# Changing a minibinder against RNA 2',3'-cyclic phosphodiesterase

Target, the RNA 2',3'-cyclic phosphodiesterase from Rhodothermales: MRLFVALDLPDAVREPLAAWRADVPDARWVPAERLHLTLRFLGETSEGMTNAITGHLERIRRRPVPIATGDLIRLPSARRPRALAVRVNETAPLGALVSRLGEALGRAGAPAADHELLPHVTLARVRQPDPAAIRKALRGLDPPEAEGVATSFSLVESRQTPDGPEYVTLLRVPLAETPTASGG

Starting binder, 67 residues: MSKVLERLKENKGDPGVKVPVTIKLDENGLTMTFSAYLDKDNIVHLITYDGEEFEFTIEEFLDIINQ

The two are predicted to dock like this:
């Protein structure tokens, strides 16, 4: 299975992102139900490892995560763009969740991620990119402004289809207020 | 030359062996890391966090990483 862990976007973020448009030639805009914020890419994962990961992730107890969008970015670079995305601001609550995910995945036996995670949401994909036309379409354009509170994260299977990736949620973990410990 | 290209060539044709690749997205030093492999036809596959694959020739890939 090809797996990743995503923060589920609240409607207050997902809806403005799904509605935002620019005049980018040959853009295929990501529909609202497929918009997501990847927290950890796992790649090809065995059934046994998937079961172990599921068991450790479902035990996570963390507060809801406030998120806000930032600047537009072009992936994998402005010189050779294939996708248009919006950054998500790096905050202490988001960083704490990512750190906790790393601990849980490590206990499950997943390899450590040895690379920097830049939080973002992909808005569109471009098959035949024209970098100059994309730059022109974005010039002077404000990025989508969205903020909200994420109340869950998901373990997701990515399946390639002729119409692009298809996502299957294997596990959804709620993020809720943690009861205050009375002992302190 | 590039350590990344050397690692890709060492595992050419094995999509099960991914190499992390950090790419500069803009002039301000913002970076992102991708997973990559080189297939038997000398096509570099860059893989996003959600499993989307982008295909580049070696020349295009070098242009991306040497910017």
């Amino acid at each position: 299975m090809r797996l990743f862990v995503a923060l589920d976007l609240p409607d207050a973020v997902r809806e403005p992102l799904a509605a935002w448009r620019a005049d980018v030639p040959d853009a295929r805009w990501v529909p609202a139900e497929r918009l997501h914020l990847t927290l950890r890419f796992l790649g090809e994962t065995s059934e046994g490892m998937t079961n172990a990961i599921t068991g450790h992730l479902e035990r996570i107890r963390r507060r809801p995560v406030p998120i806000a969008t930032g600047d537009l970015i072009r992936l994998p670079s402005a010189r050779r763009p294939r996708a248009l995305a919006v950054r998500v601001n790096e905050t202490a609550p988001l960083g704490a969740l990512v750190s906790r995910l790393g601990e849980a995945l490590g206990r499950a036996g997943a390899p450590a991620a040895d690379h920097e995670l830049l939080p973002h949401v992909t808005l569109a994909r471009v098959r035949q990119p024209d970098p100059a036309a994309i730059r022109k379409a974005l010039r002077g354009l404000d990025p989508p402004e969205a903020e909200g509170v994420a109340t869950s994260f998901s373990l997701v299977e990515s399946r390639q289809t002729p119409d692009g990736p298809e996502y299957v949620t294997l596990l959804r973990v709620p993020l809720a207020e943690t009861p205050t410990a009375s002992g302190g | 030359m590039s350590k990344v290209l050397e690692r890709l060539k060492e595992n050419k044709g094995d999509p099960g062996v991914k190499v992390p690749v950090t790419i500069k997205l803009d002039e301000n030093g913002l970076t992102m890391t991708f997973s990559a492999y080189l297939d038997k036809d000398n096509i570099v596959h860059l893989i996003t966090y959600d499993g989307e694959e982008f295909e580049f020739t070696i020349e295009e890939f070098l242009d991306i990483i040497n910017q």

The target site combined a hydrophobic patch (I73, L75, P76, L118), an arginine-rich stretch (R79, R80, R82) and a more polar region around T38, H115, H120 and R125. The binder met it with strands, loops and its second helix. All structures and binding effects here were computed, and none was measured.

## K24M and D50E

Compared with the starting binder, K24M and D50E produced equivalent predicted binding. Position 24, in the first strand, only grazed target S77 either way. In a binder loop, the longer E50 reached target H36 and formed a salt bridge with R125, without apparent benefit. Neither change was kept.

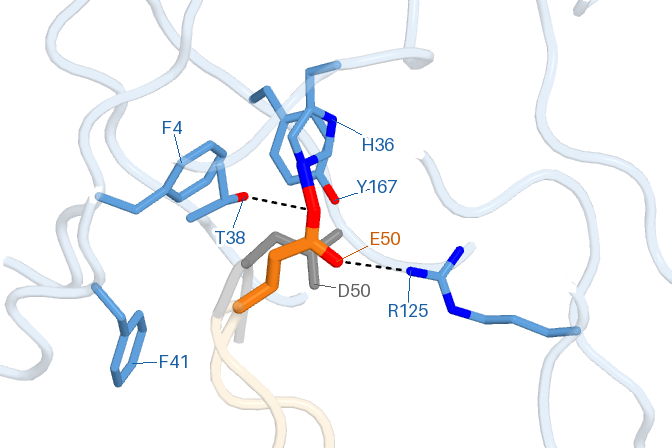
D50E near target H36 and R125, with the old side chain gray, the new one orange and target residues blue. These views use one predicted model apiece and draw its polar contacts as dashes; the text follows the consensus of the predictions, so the two can differ.

## L30P

The short version for L30P: likely better binding. This loop position packed against target R87 and L118 before and after, while binder D26 gained a salt bridge to target R74 and contact with A78. Proline restricts the backbone and may have steadied the loop. This candidate became the running best.

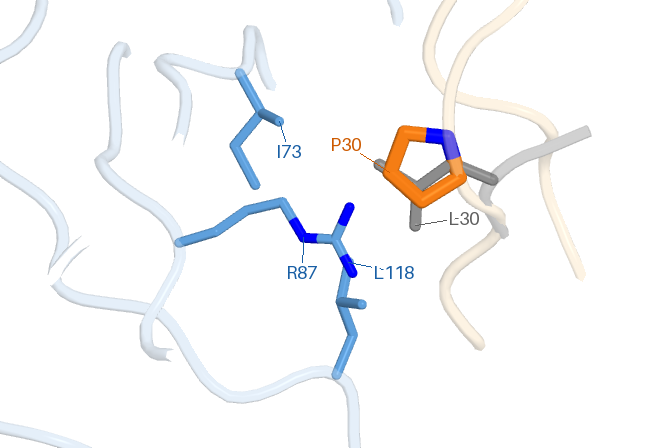
L30P beside target I73, R87 and L118.

## I23L and D50K

With I23L and D50K, the binder was predicted to grip the target far worse, and no reliable pose emerged. Binder I23 had rested on target P76, while D50 had hydrogen-bonded to target H36 and Y167 and paired with R125. Lysine could be repelled by that arginine, though I23L may also have contributed.

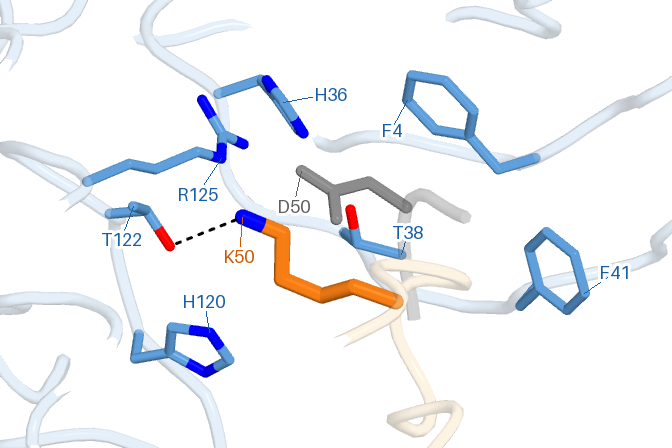
D50K near target H36, H120 and R125.

## I47R and E55L

I47R and E55L yielded a binder predicted to match the running best. In the third strand, R47 packed on target F41 but brought a like charge near target R2. Position 55 held target R82 through a backbone hydrogen bond, which leucine preserved. The pair was dropped.

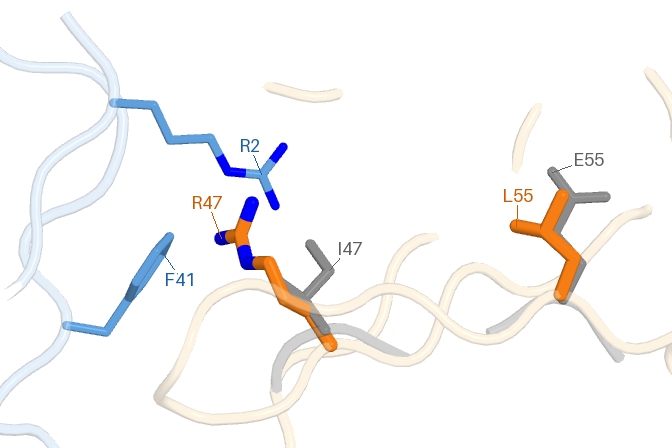
I47R and E55L, with target R2 and F41.

## K24N and F54Y

With K24N and F54Y in place, modelled binding stayed level. Binder N24 remained marginal to target S77. In the fourth strand, Y54 kept phenylalanine's packing on target P76 and R82 and added L75, suggesting that either ring suited this surface. The running best stood.

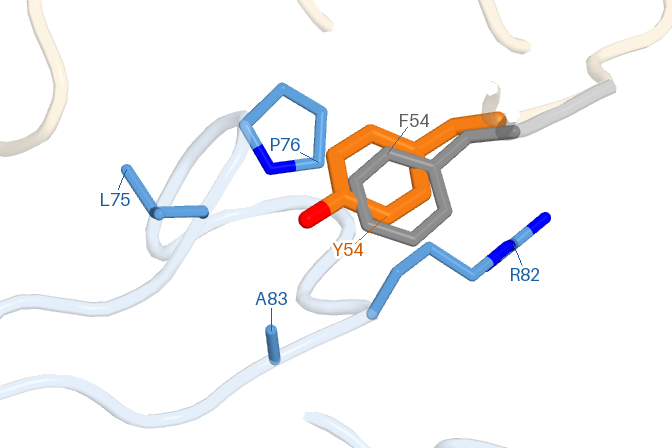
F54Y against target L75, P76, R82 and A83.

## Y49F and I64F

Against the running best, Y49F and I64F sharply lowered predicted affinity. Without its hydroxyl, binder loop residue 49 lost a hydrogen bond to the backbone of target E116, though it still packed on H115 and L117. In the second helix, position 64 shifted from target S77 and R80 onto P76, which binder I23 stopped touching. The larger ring may have disturbed that packing, but neither change was tested alone.

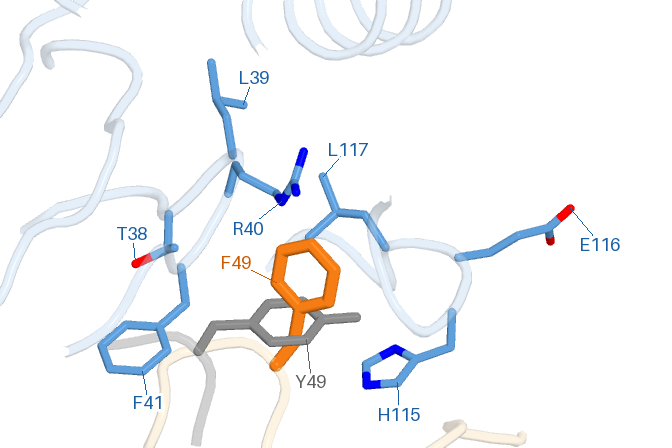
Y49F among target T38, R40, H115, E116 and L117.

## Y49A and D50E

Y49A and D50E produced predicted binding equivalent to the running best and were not retained. Alanine gave up most of the tyrosine's contacts, and E50 traded aspartate's polar bonds for packing on target T38. This tolerance suggested that I64F, more than the missing hydroxyl, had hurt the previous candidate.

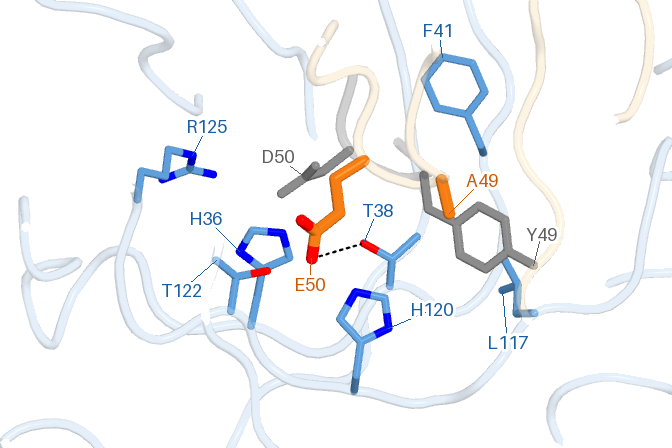
Y49A and D50E near target T38, F41, L117 and R125.

## I47F

The short version for I47F: likely no change in binding. Isoleucine had only brushed target F41, and phenylalanine found no lasting contact, so the extra hydrophobic surface apparently went unused. The binder kept I47.

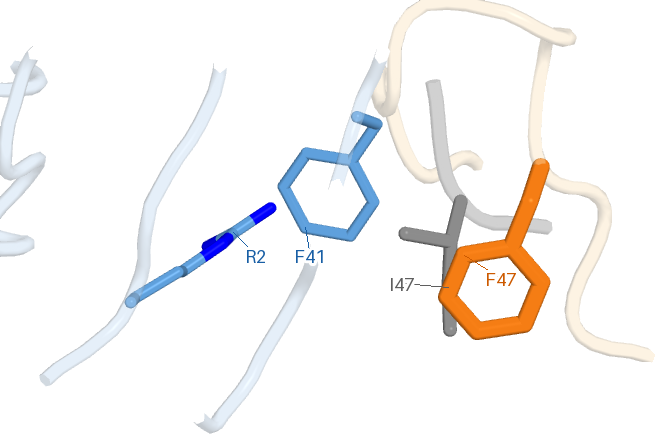
I47F near target R2 and F41.

## L25E

With L25E, the binder was expected to grip the target about the same, so leucine stayed. Glutamate at this loop position gave up packing on target L75 and P76 but formed a salt bridge and hydrogen bond with R74, perhaps an even trade. The backbone hydrogen bond to target A78 survived.

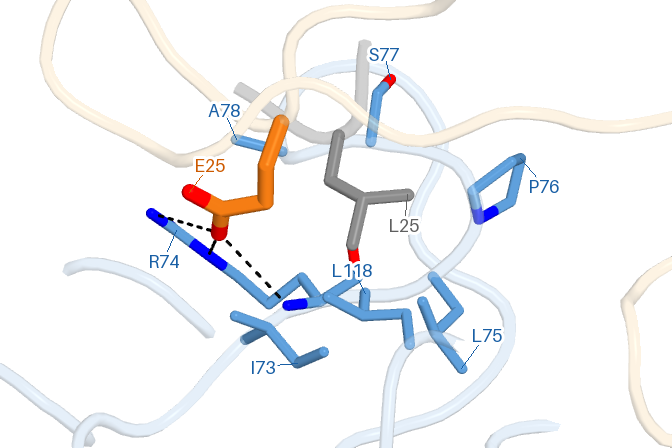
L25E beside target I73, R74, L75 and A78.

## N42D and E55P

N42D and E55P yielded a tighter predicted binder, which became the running best. Position 42, in the third strand, made no stable target contact either way. P55 kept the backbone bond to target R82, and binder Y49 gained packing on target H120. Proline may have stiffened the fourth strand, but the contacts did not show which change helped.

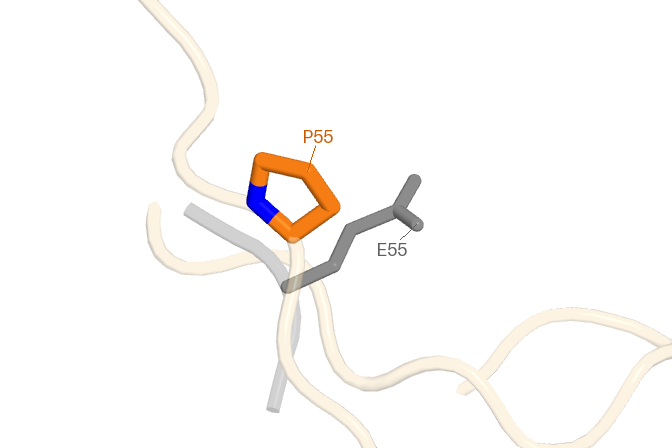
E55P, with no target residue close enough to draw.

## P55E and F56Q

With P55E and F56Q in place, computed binding stayed level. The restored E55 made backbone hydrogen bonds to target R80 and R82. Beside it, Q56 packed only on target R80, whereas phenylalanine had also covered P76 and R82, so the ring seemed dispensable. The running best retained P55 and F56.

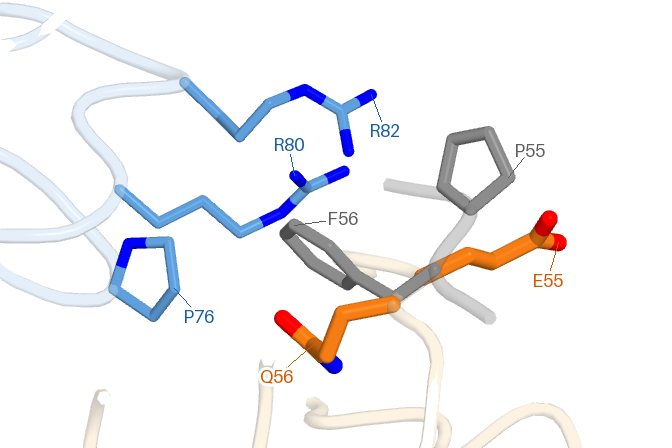
P55E and F56Q near target P76, R80 and R82.

## T48A and F56M

From the same baseline, T48A and F56M raised predicted affinity, and both were carried forward. In the third strand, A48 lost threonine's faint contact with target F41, while the flexible M56 packed only on target R80. Binder P30 gained contact with target I73, and binder S35 hydrogen-bonded to target H115. The previous candidate had shown these same gains, so the contacts left the improvement unexplained.

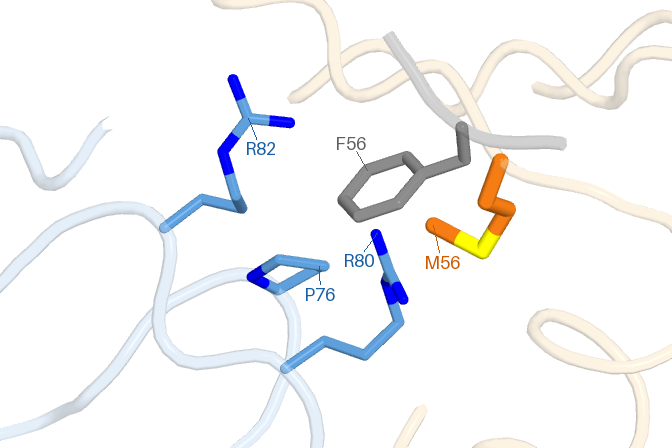
F56M beside target P76, R80 and R82.

## M1S and T22D

M1S and T22D produced predicted binding equivalent to the running best. Neither the binder's N-terminus nor position 22 in its first strand held the target before or after, which probably explained the indifference. Both were discarded.

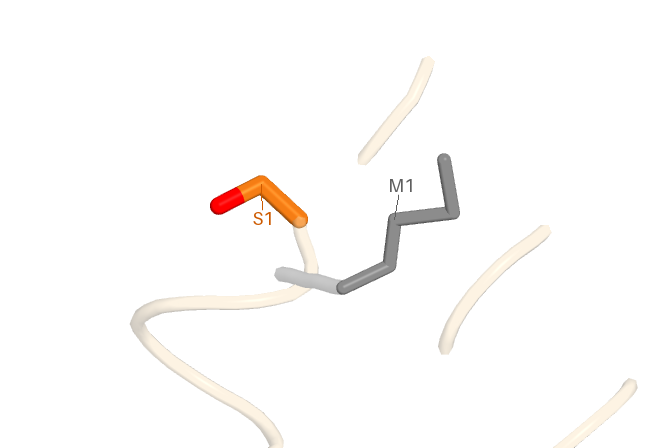
M1S, with the old binder laid onto the new pose and no target residue close enough to draw.

## L25P and M56H

The short version for L25P and M56H: likely much worse binding. Both new side chains added contact with target P76, and P25 kept the backbone bond to A78. However, binder D26 came off target A78 and binder P30 off target I73. Proline may have distorted that loop, or histidine may have fitted poorly beside target R80; the two effects were not separated.

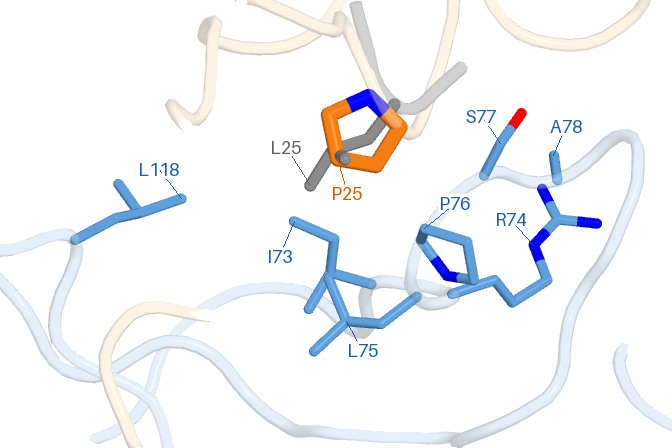
L25P near target I73, L75, P76 and A78.

## A36G and D50N

With A36G and D50N, the binder was predicted to grip the target about the same, and the pair was left out. Position 36, in the second strand, stayed clear of the target. N50 still packed on target T38 but lost aspartate's hydrogen bond to H120, suggesting that neither that bond nor the negative charge was essential.

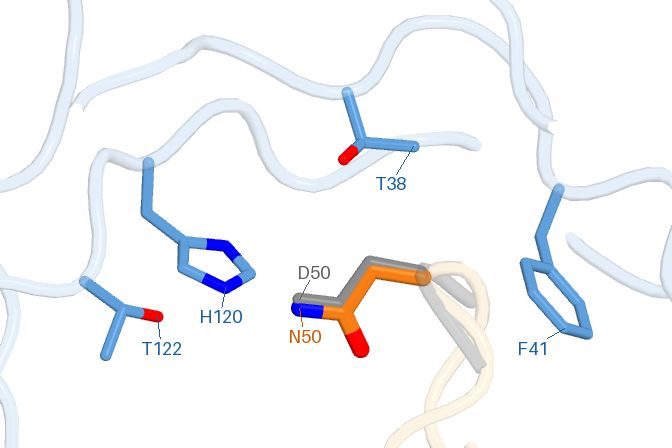
D50N near target T38, F41, H120 and T122.

## P30Y and F54L

P30Y and F54L yielded a far looser predicted binder. Y30 hydrogen-bonded to target D71 and R87 but left I73 and L118, while the smaller L54 lost target L75 and A83. Both changes withdrew packing from the hydrophobic patch, which the new polar bonds apparently could not offset. Either could have been responsible.

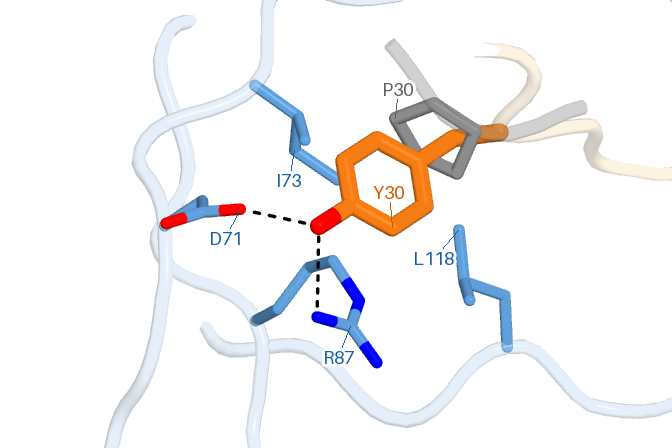
P30Y among target D71, I73, R87 and L118.

## L25I and I64Y

With L25I and I64Y in place, predicted binding fell steeply. I25 reproduced leucine's contacts. Y64 reached target P76 and hydrogen-bonded to the backbone of R80, while binder F54 lost target L75 and binder M56 lost target R80. As with I64F, crowding by a ring at 64 was a plausible but unproven cause.

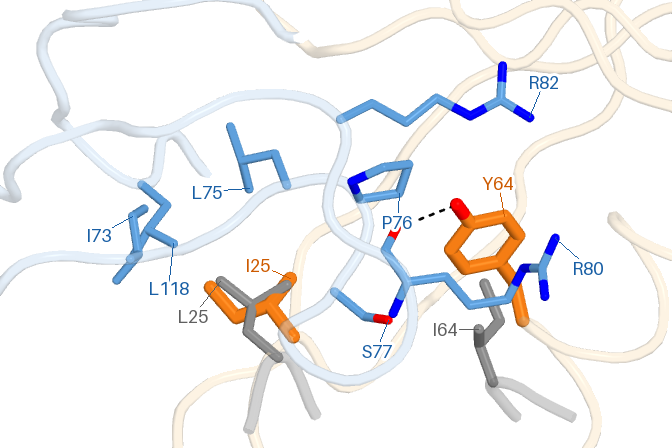
L25I and I64Y near target I73, L75, P76 and R80.

## P20D and D26A

Against the running best, P20D and D26A kept predicted affinity at baseline and were not adopted. In the first strand, D20 made firmer contact with target H115. A26 lost the salt bridge to target R74 and most contact with A78. Either that bridge mattered little or D20 compensated.

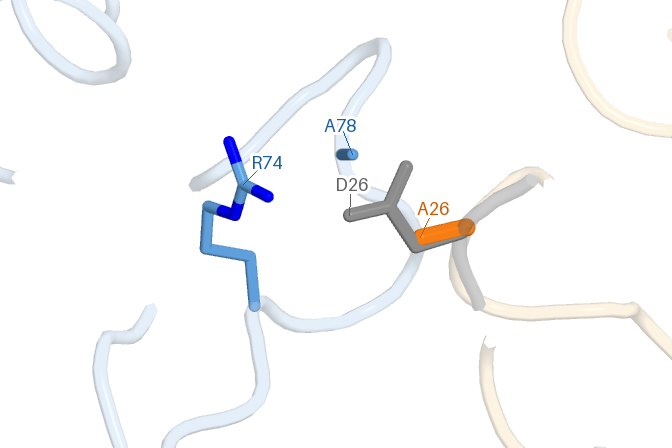
D26A beside target R74 and A78.

## The resulting binder

The best design carried L30P, N42D, T48A, E55P and F56M. It had a confidently modelled interface and was predicted to bind far better than the starting binder.

Final sequence: MSKVLERLKENKGDPGVKVPVTIKLDENGPTMTFSAYLDKDDIVHLIAYDGEEFPMTIEEFLDIINQ

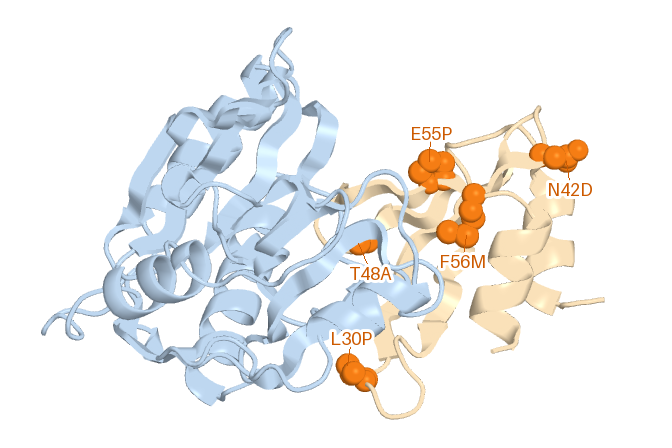
The final complex, with the target pale blue, the binder pale orange and the changed side chains as orange spheres.

## What this target wants

The predictions favored nonpolar cover of target I73, L75, P76 and L118, supplied by binder L25, P30, M32, F34, L46 and F54. Proline at 30 was the only change shown to help on its own. Position 54 accepted either phenylalanine or tyrosine, and position 25 also accepted glutamate, which could pair with target R74.

Along the arginine-rich stretch, the favored arrangement had binder M56 and I64 packing on target R80. Acidic binder residues E60, D63 and E52 paired with target R80, R79 and R125, respectively, though these acids were never varied. P55 and M56 each arrived with a partner change, so their individual value remained uncertain. Binder positions 47, 49 and 50 tolerated several substitutions.

The predictions argued against aromatic rings at 64 and, more tentatively, lysine at 50. The pairs L25P with M56H and P30Y with F54L were also disfavored. Throughout, added contacts alone were a poor guide to tighter predicted binding.